# A nanobody against the transcriptional regulator YdeE

The target is YdeE, a transcriptional regulator from Erysipelotrichales, or possibly one domain of it.

Target sequence: MQETIIKGKKIRTNNNDIDAIMELWKTIFPLQLKGDMYAVYYNYASNHLGDYDLLIGTTTANLKESIQLKETKYIVVPVENNDIQNINKAWQAIWNDSQLEAKRTYQTDYEKYSEDGSITIHISVQ

Starting nanobody: EVQLAESGGGLVEPGGSLRLSCAASGRLDFVSAVGWGRQAPGKQRELVATINFLGHINYVDSVKGRFTISRDNAKNTVYLQMNSLKPEDTAVYYCNAEFWISKGGSKHSWGQGTQVTVSS

The two are predicted to dock like this:
């Protein structure tokens, strides 16, 4: 239980390259992966405005690329109504919260899409 | 690149039922969610029922227990069964496919809409 390794597909991108992020999800959806789904943001060049790696997958996927979720402190932000249409709103709230942004460590941050339907954003902090 | 065509709207008495259908011309297995929105006179369009890529369904409170969304992947079709209709359900109903981008928001494809009128 100490290591959580997500296996998936990976790109290098940023928040302004919306099409790249969408195309990555399009490669994932048809795979019908089992278990909780994770979208993991890591290897940040700077803060949320810079480049990062994005890996999307599950703990059990038969895919070559992987990332280990850092064993650190996380602030967990629930997504309103567990509705995917509200995930952008949740990220906007995170970015607009200057006290939270000051605490972020940019190690691994992730969206977790649980099999029970819940959606949460996990932000690594000091 | 998903084109959506709705059908099944009409005039119905309060308490009645309608079933809306949405035929898609593109692949729906590449989208993050499918759903139905509605726009009542003088109001902004709102999503009322969705099925996301994990198969989880969301309804707004005003339709819970009365509306049922479903999809038939073999027919590339999305349905909305509307029961116990009320005058406040009167609206143009639109089928929706969502291509979401997480942090970047979403792109939506909407159909042309079908009118549902609940009136005696």

The site is largely helical and hydrophobic, including the target's Ile18, Met22, Trp25, Phe29, Ile84, Trp91 and Trp95. Neighbouring strands add Met37, Tyr41 and Tyr113. Both chains are numbered sequentially, with no antibody scheme.

Nothing here is measured: every structure and every effect on binding is a computed prediction. Each variant is compared with the parent sequence, meaning the best design so far.

## The CDR2 edge and the CDR3 loop

The first swap puts arginine in place of the binder's His56, which rests against target Gly117. This variant's predicted affinity probably stays level with the parent's. Arginine touches the same glycine and finds no partner for its charge, so the swap appears to add nothing. Histidine stays.

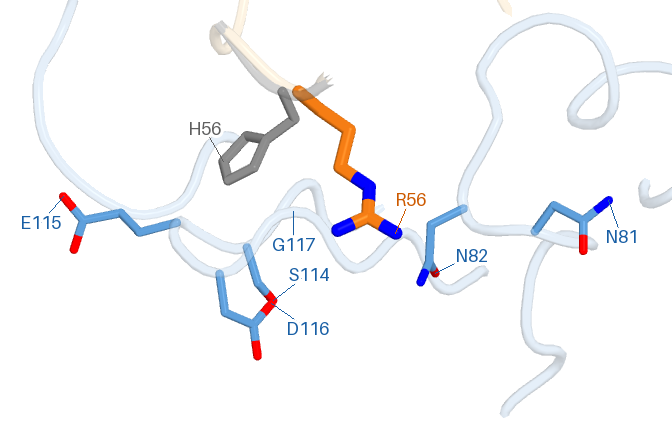
Arginine (orange) in place of binder His56 (gray), with target residues including Glu115 and Gly117 in blue. Throughout, dashed lines are the polar contacts of just the one model drawn; some don't hold up in repeat predictions, and the text doesn't count them.

Next comes proline in place of Lys103 in CDR3. The lysine lies against the target's Tyr41, Trp91 and Trp95, with a backbone hydrogen bond to Asn88. The prediction is a likely tighter binder, and proline enters the parent sequence. All those contacts survive. Its compact ring may suit this aromatic pocket while stiffening the loop.

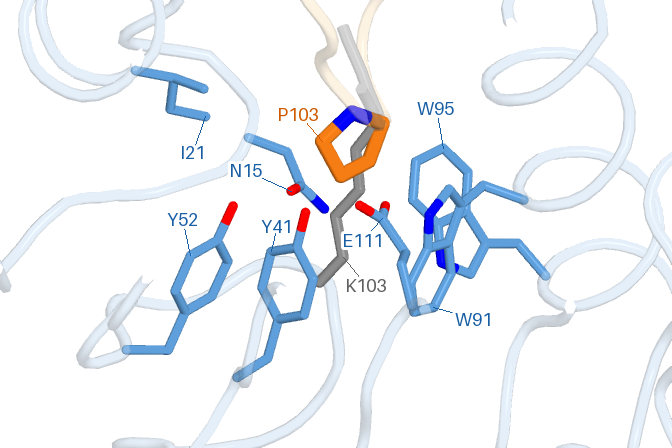
Proline in place of binder Lys103, among target Tyr41, Trp91 and Trp95.

Serine then goes in place of the binder's Trp100, which in this parent touches target Ile18 and Met22. The target is expected to find it a tighter partner, and the swap is kept. Serine only grazes target Ile84, Gln85 and Ile87, but binder Phe99 now reaches Ile18 and Ile21, and binder Asn58 meets Asp83. Some other CDR2 contacts lapse. Removing the bulky ring plausibly lets its neighbours settle better.

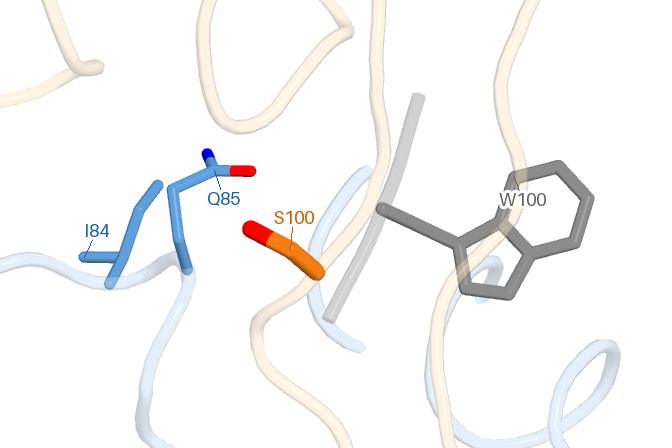
Serine in place of binder Trp100 near target Ile84 and Gln85, with the old binder laid onto the new pose.

Tyrosine in place of the binder's Lys107 alters a residue that touches target Ile18 and forms a salt bridge with Asp19. Computed affinity probably sinks far below the parent's, so lysine stays. Tyrosine leans on target Met22 instead, and losing the charge pair is the likely cost.

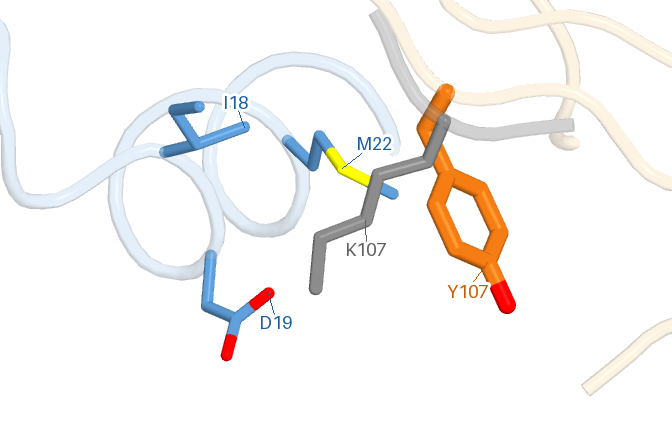
Tyrosine in place of binder Lys107, beside target Ile18, Asp19 and Met22.

## CDR1 and CDR3 along the helices

Two binder swaps come together: threonine in place of Ser32 and glutamine in place of Gly105. The serine skims target Phe29 and Ile84, and the glycine skims Ile18 and Asn88. The modelled binder is likely much looser, and both swaps are dropped. Threonine meets Phe29 and glutamine meets Ile18, while binder Phe99 leaves target Ile18 and Ile21. The loop may need glycine's flexibility, but neither swap can be blamed alone.

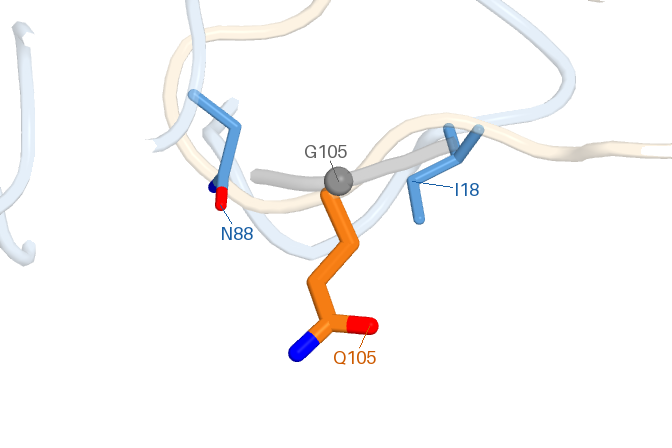
Glutamine in place of binder Gly105, near target Ile18 and Asn88.

Phenylalanine in place of the binder's Pro103 revisits the target pocket of Tyr41, Trp91 and Trp95. The target is predicted to find this a far looser partner, and proline remains. No reliable pose emerges, so there are no new contacts to read. A large, rigid side chain may simply not fit.

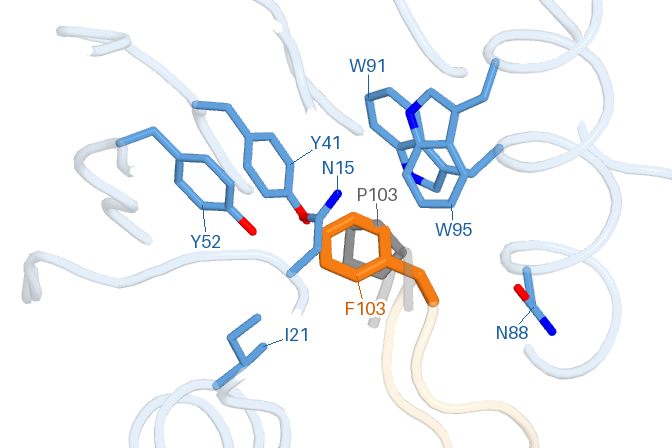
Phenylalanine in place of binder Pro103, with target Tyr41, Asn88, Trp91 and Trp95.

In CDR1, tyrosine goes in place of Phe30, which sits against target Pro30. Predicted affinity probably holds level, and the parent is unchanged. Tyrosine keeps that contact and adds target Lys26, while binder Phe99 loses some packing. Gains and losses may cancel.

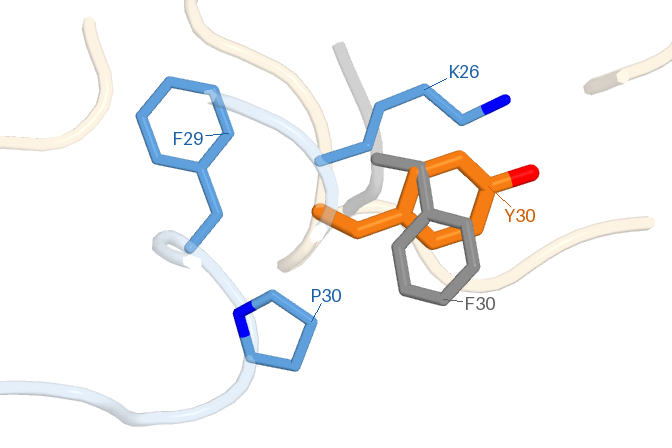
Tyrosine in place of binder Phe30, beside target Lys26, Phe29 and Pro30.

Valine in place of the binder's Ser32 enlarges a side chain that only brushes target Phe29 and Ile84. The computed outcome is a likely looser binder, so serine stays. Valine presses on both residues, but binder Phe99 loses target Ile18, Ile21 and Trp25. The level Tyr30 variant loses those too, so the contacts do not fully explain the drop.

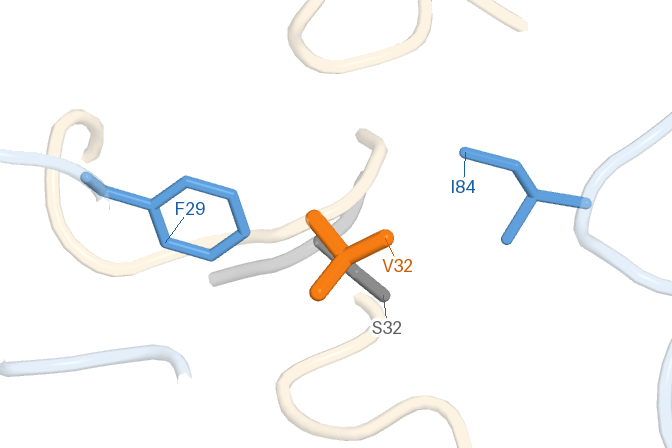
Valine in place of binder Ser32, near target Phe29 and Ile84.

Another pair puts isoleucine in place of the binder's Glu98 and arginine in place of its Pro103. The glutamate scarcely reaches target Ile84 and Gln85, while the proline occupies the aromatic pocket. The target is expected to find an essentially unchanged partner, and neither swap is kept. Isoleucine touches Gln85. Arginine preserves the pocket contacts, adds target Tyr52 and hydrogen-bonds to Asn15, but nears the like charge of target Arg104. These effects may offset each other, or one swap may mask the other.

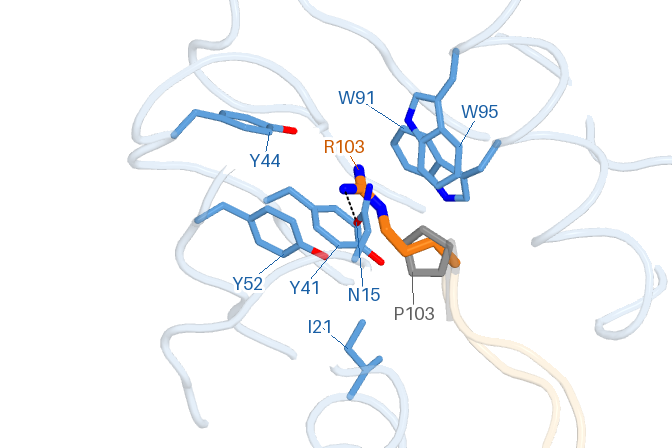
Arginine in place of binder Pro103, among target Asn15, Tyr41, Tyr52, Trp91 and Trp95.

Methionine goes in place of the binder's Ala33, which touches target Ile84. The variant's modelled affinity probably matches the parent's, and alanine stays. Methionine gives up that contact and merely grazes target Asp83. Binder Phe53 picks up target Ile84 and Met37, perhaps compensating.

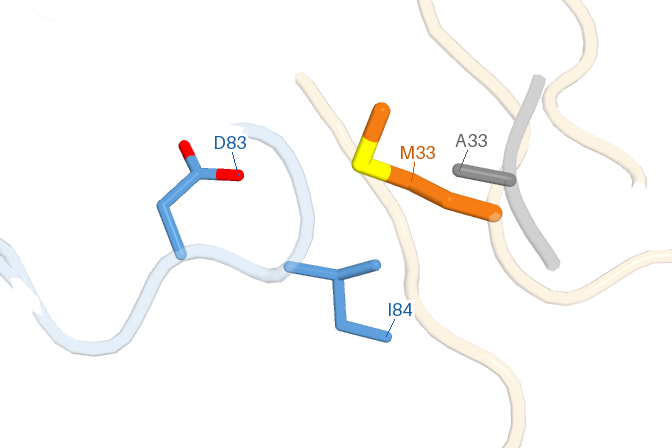
Methionine in place of binder Ala33, near target Asp83 and Ile84.

Lysine in place of the binder's Pro103 returns the starting residue to the target's aromatic pocket. The prediction is a likely much looser binder, so proline is retained. Lysine makes the same contacts, though binder Phe99 and Ser102 both lose target Ile21. This suggests that proline's advantage over lysine lies in shaping the loop.

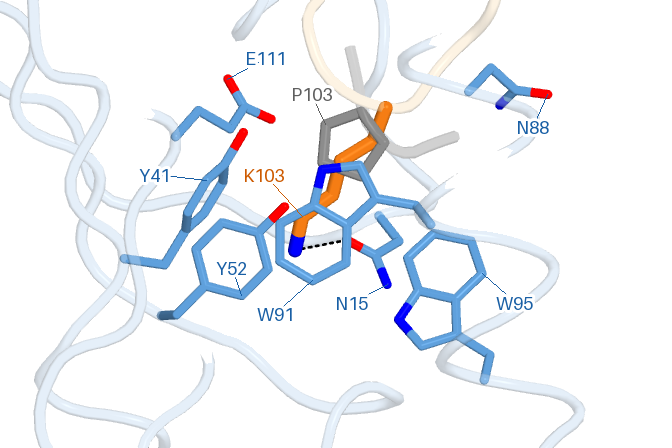
Lysine in place of binder Pro103, among target Tyr41, Asn88, Trp91 and Trp95.

## The strands and the patch around target Trp25

In CDR2, arginine goes in place of Leu54, which lies against target Tyr113. The target is predicted to find it a tighter partner, and arginine joins the parent sequence. It hydrogen-bonds to the backbone of target Gly35 and Tyr113 and rests on Met37. Its long reach and polar tip probably engage backbone oxygens that leucine cannot.

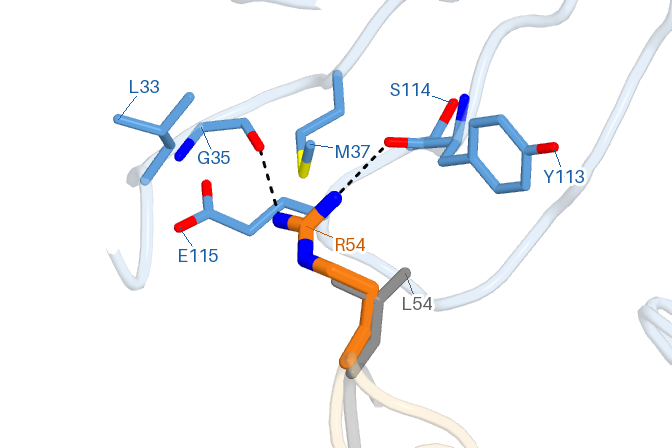
Arginine in place of binder Leu54, beside target Gly35, Met37 and Tyr113.

Valine in place of the binder's Ile101 shortens a residue that contacts target Trp25, Phe29, Ile84 and Ile87, with a backbone hydrogen bond to Trp25. Computed affinity probably falls below the parent's, and the swap is dropped. Valine keeps the bond but trades Phe29 for target Tyr113, and binder Phe99 loses packing. The smaller side chain may underfill this patch.

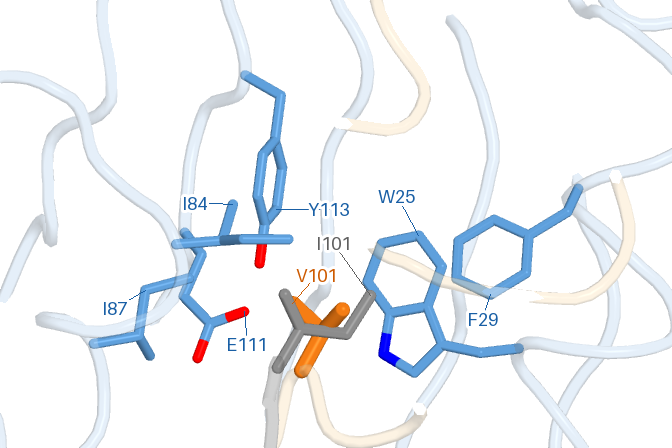
Valine in place of binder Ile101, among target Trp25, Phe29, Ile84, Ile87 and Tyr113.

Serine goes in place of the binder's Asn58, which touches target Asp83. The modelled binder is likely looser, so asparagine stays. Serine hardly reaches target Asn81 and Asp83, and binder Ile101 loses its hydrogen bond to target Trp25. Shortening this edge residue may shift how CDR3 sits.

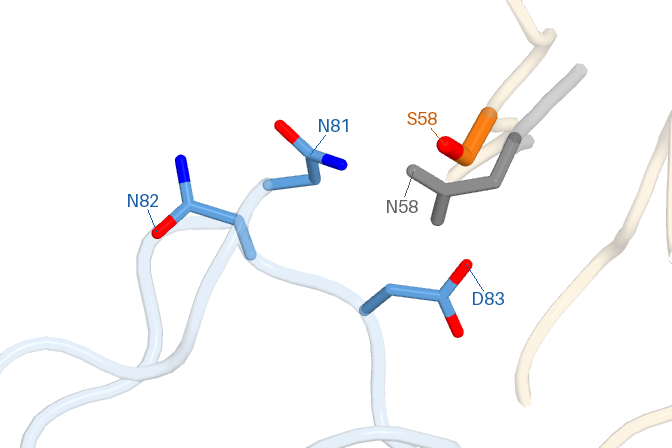
Serine in place of binder Asn58, near target Asn81, Asn82 and Asp83.

Tryptophan in place of the binder's Val31 comes with leucine in place of its Ile101. The valine just brushes target Phe29, while the isoleucine sits in the Trp25 patch. The target is expected to find a tighter partner, and both swaps are kept. Tryptophan reaches target Met22, and leucine contacts Trp25, Phe29, Ile84 and Tyr113, without the backbone bond to Trp25. Binder Ser100 gains a hydrogen bond to the Ile84 backbone, and binder Ser102 meets target Ile18 and Ile21. Broader hydrophobic coverage may explain the gain, which belongs to the pair.

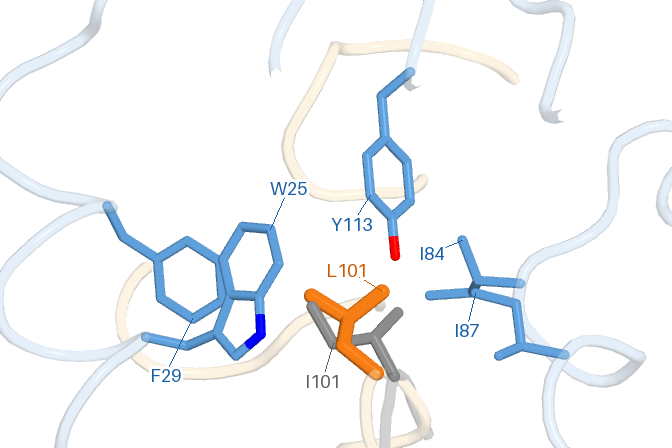
Leucine in place of binder Ile101, among target Trp25, Phe29, Ile84, Ile87 and Tyr113.

Arginine in place of the binder's His56 recurs, with the histidine now touching target Gly117 and hydrogen-bonding to the Glu115 backbone. Predicted affinity probably stays level, and histidine remains. Arginine only skims target Asn81, Asn82 and Gly117, which suggests the lost bond contributes little.

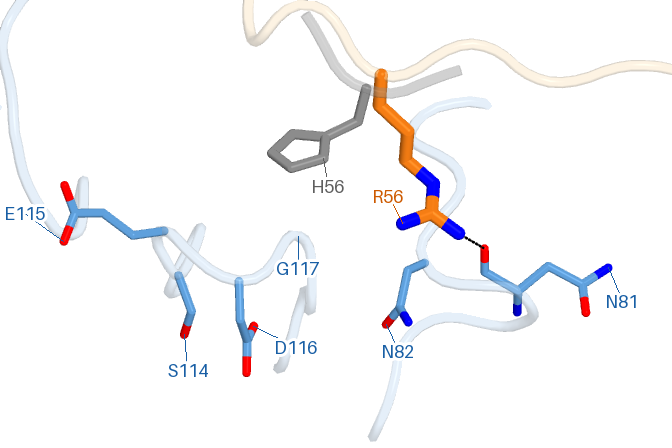
Arginine in place of binder His56, near target Asn81, Asn82, Glu115 and Gly117.

## The whole interface

The best design carries Trp31, Arg54, Ser100, Leu101 and Pro103. It is predicted to bind far better than the start, with a confidently modelled interface.

Final nanobody: EVQLAESGGGLVEPGGSLRLSCAASGRLDFWSAVGWGRQAPGKQRELVATINFRGHINYVDSVKGRFTISRDNAKNTVYLQMNSLKPEDTAVYYCNAEFSLSPGGSKHSWGQGTQVTVSS

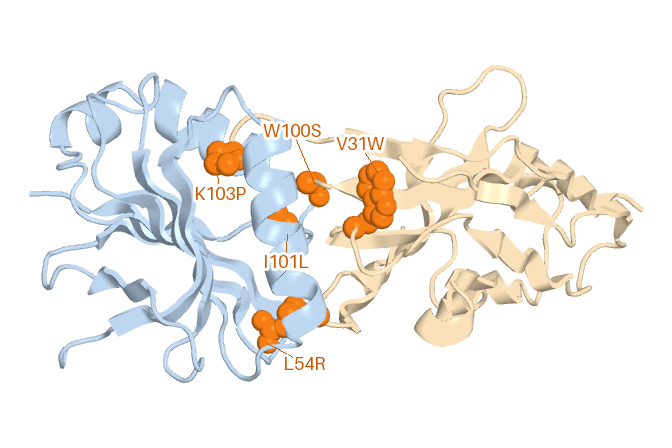
The final complex, with the target pale blue, the binder pale orange and side chains that differ from the start as orange spheres.

The predictions favor a hydrophobic centre on the binder. Pro103 sits in the target's aromatic pocket, binder Leu101 and Phe53 cover target Trp25 and Phe29, and binder Phe99 and Trp31 lie around target Met22. Trp31 and Leu101 are supported only as a pair. Around this centre, the favored binder residues are polar: Arg54 for target backbone, Lys107 for target Asp19, Asn58 beside target Asp83, and a small serine at position 100.

The predictions argue against phenylalanine or lysine at binder position 103, tyrosine at 107, valine at 32 or 101, serine at 58, and Thr32 combined with Gln105. Extra contact at one position is not enough: the favored side chains appear to be those that also let neighbouring residues sit well.